Client: My target is a bacterial catechol 2,3-dioxygenase-like lactoylglutathione lyase family enzyme, with this sequence: MLDHMTFRVTDISRAKTFYSAALAPLGYSLCFEGNFGSNIVGFAYPDAAEPDGKKADVWFIDGPSPYGGPPSTSGCHLAWRAQNRAQVDAFYRAAMAAGAKDNGAPGLRPDYHANYYGAFVIDPEGNNIEAVCHLPE

The starting design is a 72-residue minibinder: SEERKRRMREIAEAFVEALRRRRAGDPDAVLIDVEEVRPQGYQFYQILELAARLDGPLDAIRRTLLQWIDSQ

Folding the sequences together gives this model.
Amino acid sequence: MLDHMTFRVTDISRAKTFYSAALAPLGYSLCFEGNFGSNIVGFAYPDAAEPDGKKADVWFIDGPSPYGGPPSTSGCHLAWRAQNRAQVDAFYRAAMAAGAKDNGAPGLRPDYHANYYGAFVIDPEGNNIEAVCHLPE
Amino acid sequence: SEERKRRMREIAEAFVEALRRRRAGDPDAVLIDVEEVRPQGYQFYQILELAARLDGPLDAIRRTLLQWIDSQ
Repeated sequence: MLDHMTFRVTDISRAKTFYSAALAPLGYSLCFEGNFGSNIVGFAYPDAAEPDGKKADVWFIDGPSPYGGPPSTSGCHLAWRAQNRAQVDAFYRAAMAAGAKDNGAPGLRPDYHANYYGAFVIDPEGNNIEAVCHLPE
Repeated sequence: SEERKRRMREIAEAFVEALRRRRAGDPDAVLIDVEEVRPQGYQFYQILELAARLDGPLDAIRRTLLQWIDSQ
């Protein structure tokens, strides 16, 4: 399992607005916003095992990478697991309303498996972002 | 809790001082004491790691850390 991910973005305000909208239906909320030379936003979901009740597993940072490489993350594919199909639908609607490019409306993908219900959007940096439910409904 | 916030502020101040010492040429300065940070939650560790890696001005780091802690 992945523990956390950090994306480099060219426009932190745009990333904050987009991912605040897109991830909210999946149970996420903004948990950190600050500046350590670069601007940073972080998002968390509820996790009772944590002392503060939240797990921050996705982050966005602007400015030059301390590791080298390109200034933004692009061309990646990530999928968030949704708890039900309604969350997939709500993710797609929220992401599209926030300016995503369509990459596959919510629906079954039986070529993957019988219950695979996914939606796909392209984020402002050119990443393919998916929400998927594997449950019958 | 207020006790957890007080402890986090102490850790943040120690972190900023250790970062200053590291930048001044002390390679042995310990930035993150895992045993002190771990009980406060993984998010606090993640935030300190980001502050160390991004190499921002010390006053901006201190201000951002204290503001975030106070919002908890």

How does it sit?

Consultant: All structures here are generated by a model, and binding effects are predicted by scoring them, not measured. The binder mainly uses helices 3 and 4 and the loop between them. Its I47, L50, A51, L54, I61, T64 and L65 surround target F36, whose backbone hydrogen-bonds to that of binder G56. Binder Q43, Q46, I47 and L50 lie against target W59, while binder I47, T64 and W68 meet target F32. In a more polar region, binder Y42 reaches target D3, H4 and E50, and binder R4 forms a salt bridge with target D52.

Client: What does Y42S do in the binder's helix 3?

Consultant: Computed binding goes up, and this mutant becomes the incumbent, on which further substitutions are made. Tyrosine hydrogen-bonds to target D3 and H4 and rests against D3 and K55. Serine gives those up, keeps the backbone hydrogen bond to target E50 and adds another through its side chain. Binder Q43 also switches its hydrogen bond from target C31 to D52. A small hydroxyl may suit this acidic neighbourhood better.

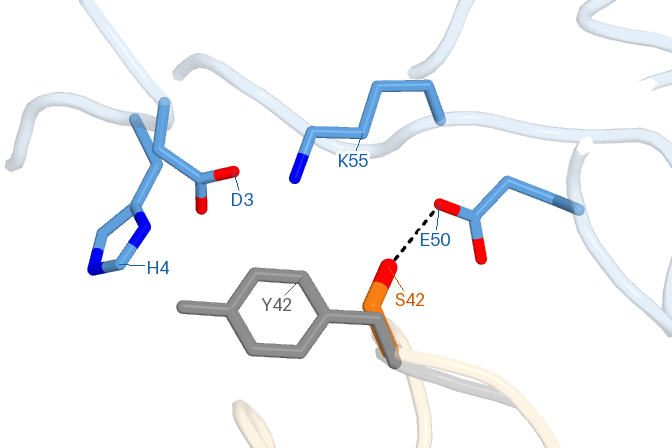
Y42S with target D3, H4, E50 and K55, showing the old side chain in gray, the new in orange and target residues in blue. Only one of the repeated predictions is pictured each time, with dashes for its possible hydrogen bonds; some don't hold up in repeat predictions, and the text doesn't count them.

Client: And W68I, in helix 4?

Consultant: It is inferior by the score. Isoleucine still touches target F32 but cannot make tryptophan's hydrogen bond to the backbone of target C31. It also lacks a broad aromatic face, and either loss could matter.

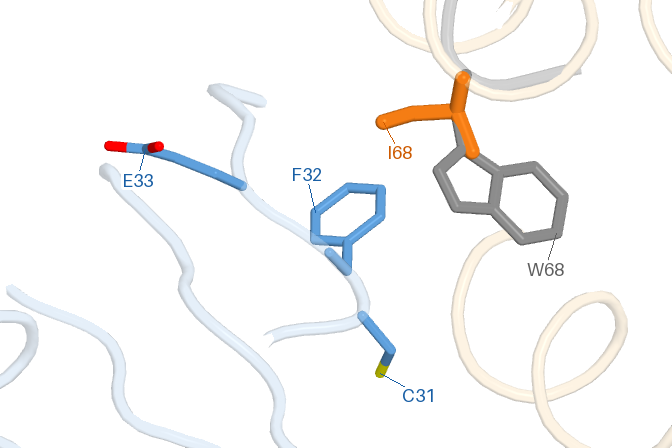
W68I beside target C31, F32 and E33.

Client: What about R38L/A51K, in helices 2 and 3?

Consultant: Computed binding goes down sharply, with no reliable placement of the binder. In the incumbent, R38 only grazes target P51, whereas A51 sits against target F36. A long, charged lysine in that hydrophobic cluster seems the likelier problem, though the pair does not separate the two effects.

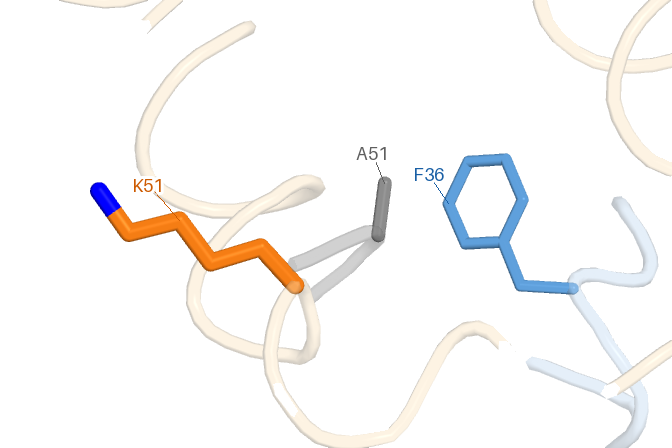
A51K beside target F36.

Client: How does S42A/L65K fare, in helices 3 and 4?

Consultant: It is far inferior by the score, and its bound arrangement is uncertain. Alanine removes the hydroxyl that bonds to target E50, and lysine puts a charge where leucine meets target F36. Either substitution, or both, could be responsible.

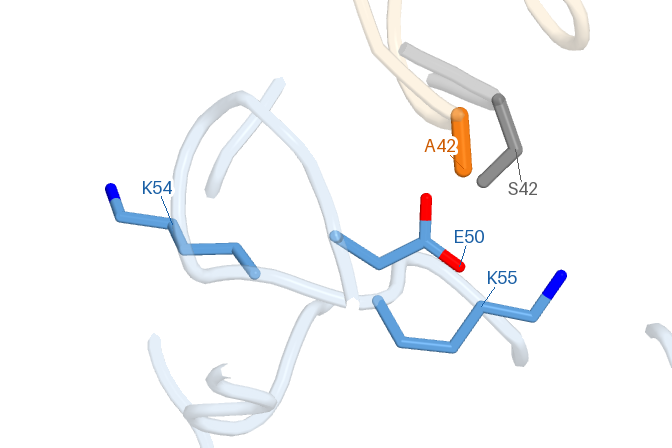
S42A with target E50, K54 and K55.

Client: What happens with G56Y, in the loop between those helices?

Consultant: Computed binding goes down a long way. Glycine pairs its backbone with that of target F36, and the mutant has no dependable structure to compare. I infer that this close approach needs glycine's small size or its unusual backbone freedom.

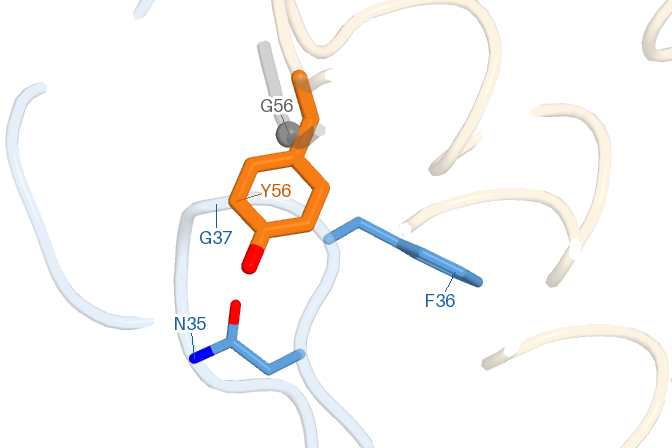
G56Y near target N35, F36 and G37.

Client: And R53W, in helix 3?

Consultant: The score is about level, so the incumbent stays. Tryptophan lies against target Y67, as arginine does. Elsewhere, binder Q46 gains hydrogen bonds to target H4 and W59, and binder L50 loses touch with target I40, with no clear net benefit.

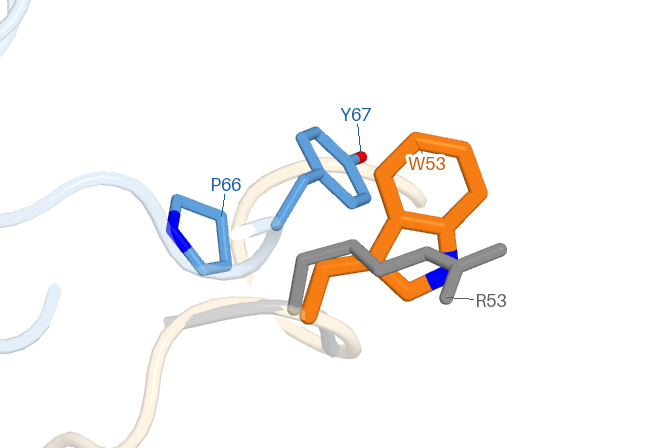
R53W beside target P66 and Y67.

Client: What of A51L/R53F, in the same helix?

Consultant: This mutant is far inferior by the score and cannot be placed with confidence. The original alanine touches target F36, and the arginine target Y67. Since position 53 tolerates tryptophan, suspicion falls on A51L. Both mutants that enlarge A51 do badly, suggesting too little room even for a hydrophobic replacement, although neither changes it alone.

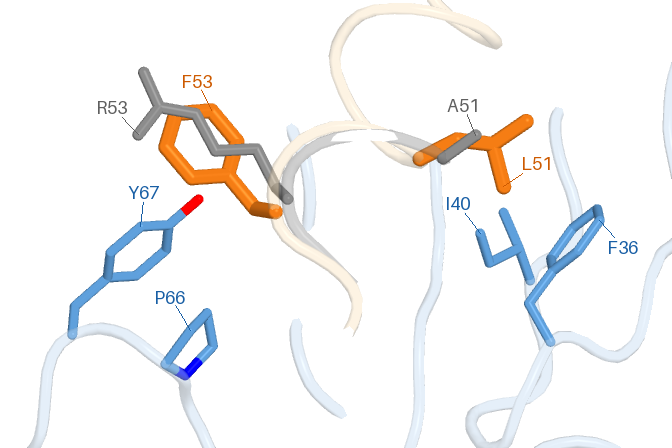
A51L/R53F with target F36, I40, P66 and Y67.

Client: How about Q43T, also in helix 3?

Consultant: It is superior by the score, making Y42S/Q43T the incumbent. Glutamine touches target C31 and A56 and hydrogen-bonds to target D52; threonine keeps only the A56 contact. The contacts do not explain the gain, though a shorter, less flexible side chain may be easier to accommodate.

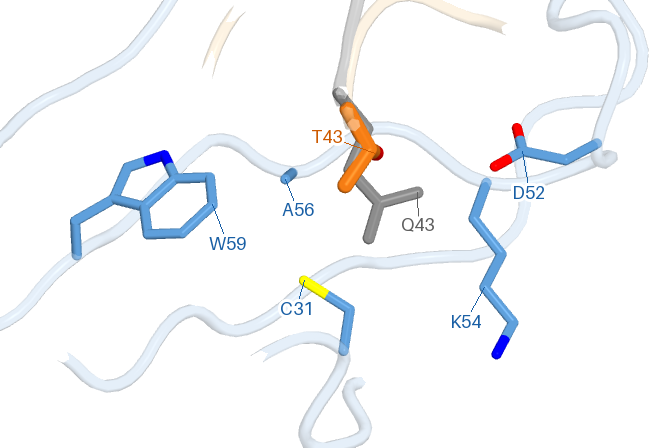
Q43T among target C31, D52, K54, A56 and W59.

Client: What does R4M do in helix 1?

Consultant: Computed binding is essentially unchanged, and R4 is kept. The salt bridge to target D52 disappears, and methionine merely brushes target P51. Either the bridge contributes little or new contacts compensate, such as a hydrogen bond from binder Q72 to target K54.

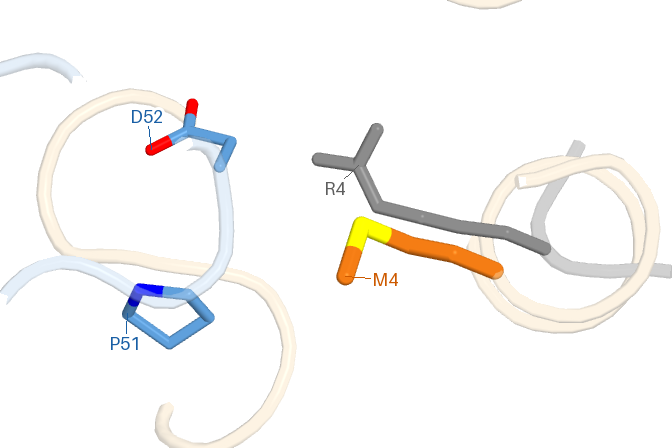
R4M near target P51 and D52.

Client: And R53E/A60T, in helices 3 and 4?

Consultant: Computed binding goes up, and both substitutions join the incumbent. In the Y42S/Q43T design, R53 only skims target P66 and Y67, and A60 scarcely reaches target N35. Glutamate now rests against Y67 and hydrogen-bonds to it, a natural role for a carboxylate beside tyrosine, while the larger threonine settles against N35. Binder Q46 also gains hydrogen bonds to target H4 and W59. Neither substitution can be credited alone.

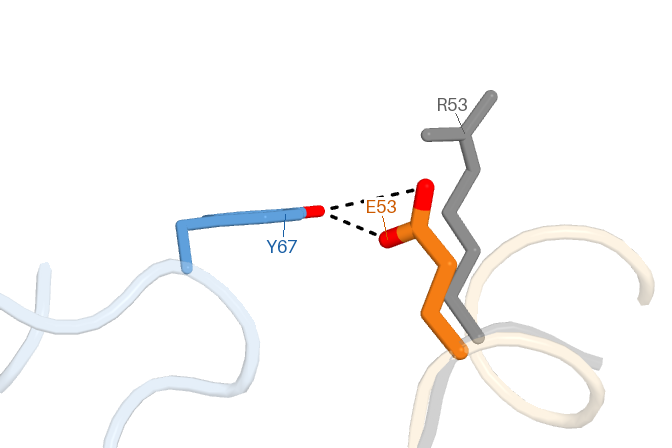
R53E beside target Y67.

Client: What about G41Y/T64M, in the loop before helix 3 and in helix 4?

Consultant: Computed binding goes down steeply. Methionine still meets target G34 and F36, but loses threonine's contact with target F32 and its hydrogen bond to the backbone of target N35. Position 41 hardly touches the target either way, yet neighbouring binder S42 trades its backbone bond to target E50 for bonds to D52. The damage could come from either site.

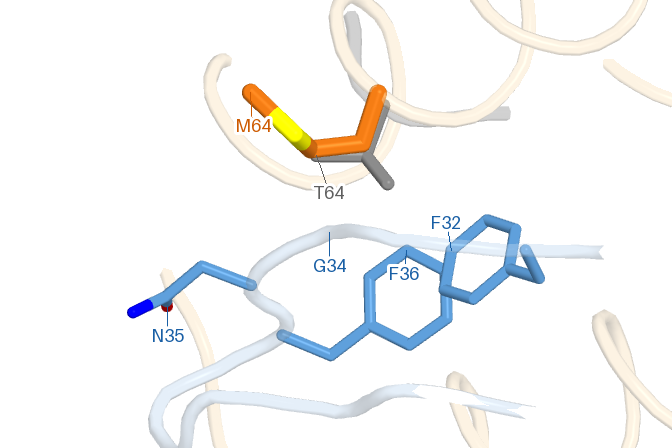
T64M with target F32, G34, N35 and F36.

Client: How does Q40L compare, in helix 2?

Consultant: It roughly ties with the incumbent and is not carried forward. Glutamine makes only glancing contact with target P51, as does leucine with target P51 and D52. Binder R4 loses its salt bridge, again suggesting that the bridge is dispensable.

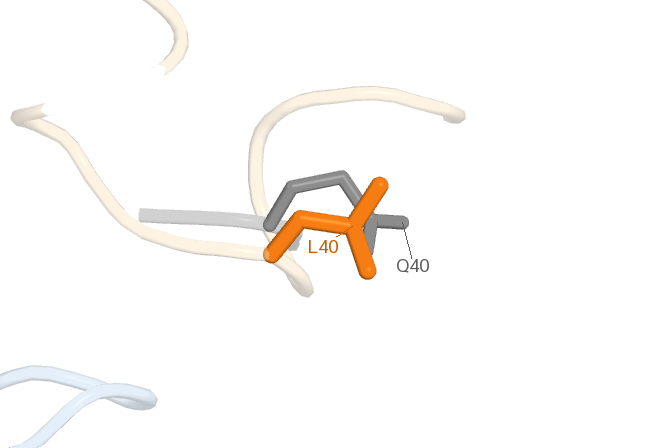
Q40L, with no target residue close enough to be drawn.

Client: And T43F, back in helix 3?

Consultant: By the score, it is far inferior. Threonine touches only target A56, while phenylalanine also reaches target C31, F32, K54 and W59. However, binder S42 loses its backbone bond to target E50, and binder Q46 its hydrogen bond to target W59. The ring probably gains its contacts by displacing its neighbours, consistent with a preference for something compact here.

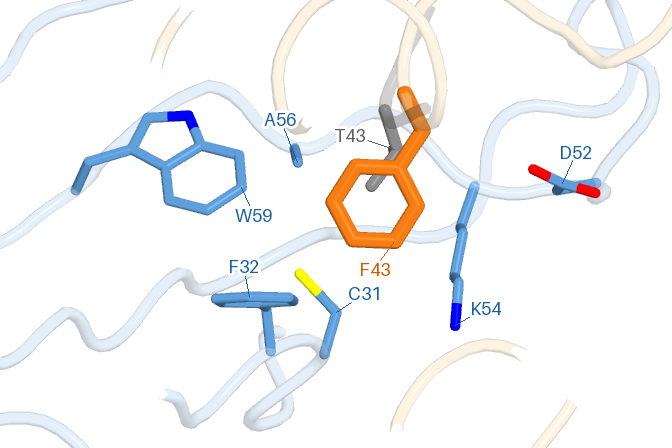
T43F among target C31, F32, D52, K54, A56 and W59.

Client: What comes of Q46W/T60Q, in helices 3 and 4?

Consultant: Computed binding goes down. Binder Q46 hydrogen-bonds to target H4, W59 and the backbone of A56, whereas tryptophan simply leans on H4. At position 60, glutamine keeps the contact with target N35 and adds a hydrogen bond. Losing the Q46 amide, which can both donate and accept hydrogen bonds, is the more plausible cause, though it is not isolated.

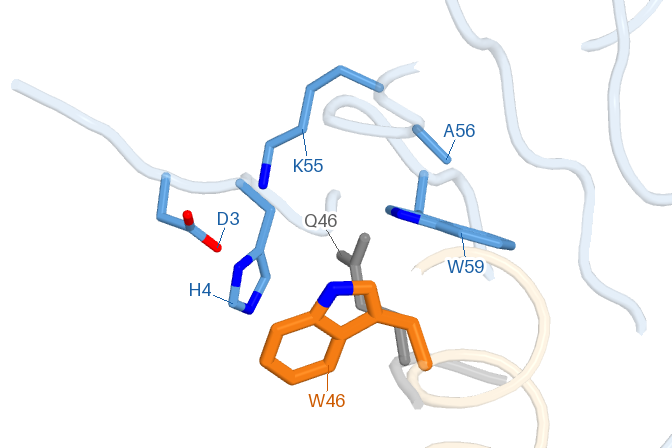
Q46W with target D3, H4, K55, A56 and W59.

Client: What about T64S, in helix 4?

Consultant: Computed binding holds about steady, and T64 stays. Serine lets go of target F32 and G34 but keeps the contact with target F36 and the bond to the backbone of target N35. The hydroxyl may therefore matter more than the methyl, which also fits the methionine-containing mutant.

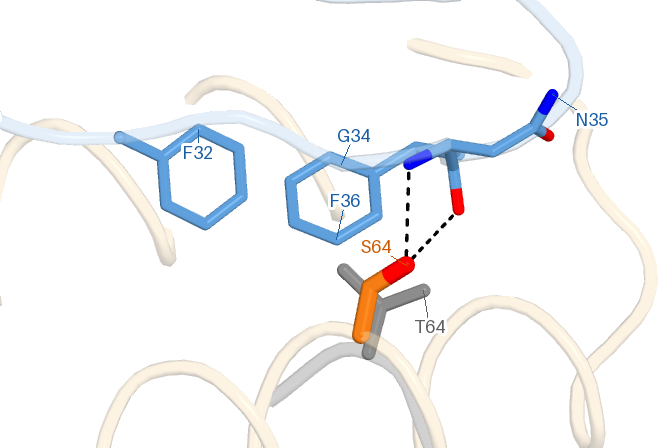
T64S beside target F32, G34, N35 and F36.

Client: And W68Y, further along that helix?

Consultant: It is on a par by the score, so the incumbent keeps W68. Tyrosine lies against target F32 without bonding to the backbone of target C31. That hydrogen bond appears optional, at least when an aromatic ring remains.

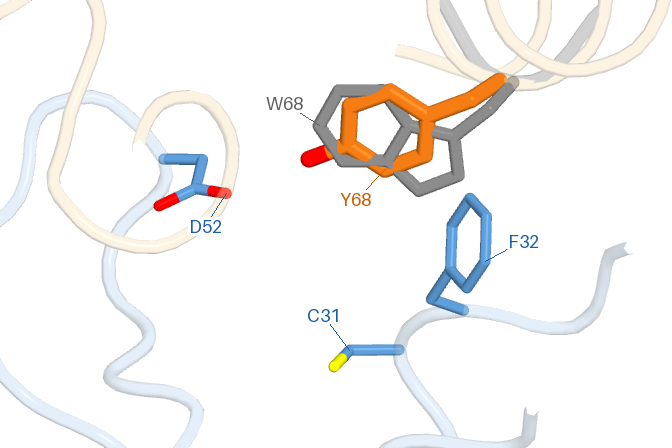
W68Y with target C31, F32 and D52.

Client: How does W68M do?

Consultant: It comes out inferior by the score. Like tyrosine, methionine keeps the contact with target F32 and loses the bond to target C31, so the contacts alone do not distinguish them. With isoleucine also falling short, I infer that this position prefers a flat aromatic surface.

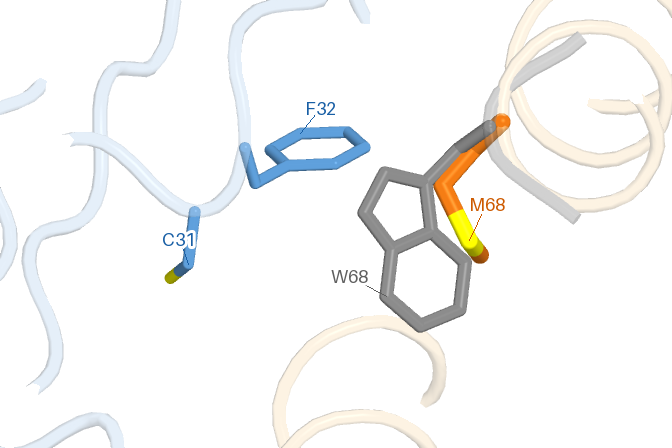
W68M beside target C31 and F32.

Client: Which design ranks highest overall?

Consultant: Y42S/Q43T/R53E/A60T, which is far superior to the start by the score and has a confidently predicted interface. Its sequence is: SEERKRRMREIAEAFVEALRRRRAGDPDAVLIDVEEVRPQGSTFYQILELAAELDGPLDTIRRTLLQWIDSQ

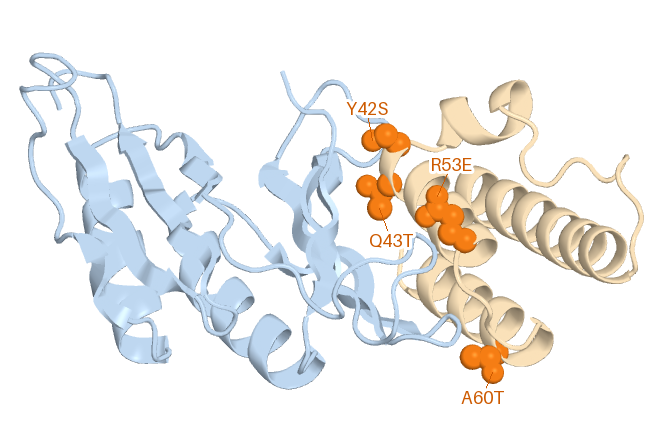
The whole final complex, with the target in pale blue, the binder in pale orange and side chains that differ from the start as orange spheres.

Client: So what does this target want from a binder?

Consultant: The predictions favor a hydrophobic cradle around target F36, extending to F32 and W59. Binder I47, L50, L54, I61 and L65 supply it, together with glycine at 56, an aromatic ring at 68 and probably a small residue at 51.

Around that core, they favor compact polar side chains on the binder: serine at 42 for target E50, threonine at 43 against target A56, and probably glutamine at 46 for target H4 and W59 and a small hydroxyl at 64 for the backbone of target N35. Glutamate at 53 and threonine at 60 are favored as a pair, while binder positions 4 and 40 look tolerant.

They argue against bulk at 43 and 56 and against nonaromatic replacements at 68. Less certainly, because the evidence comes from paired substitutions, they also disfavor enlarging 51, placing a charge at 65, and giving up the hydrogen bonds at 46 or 64.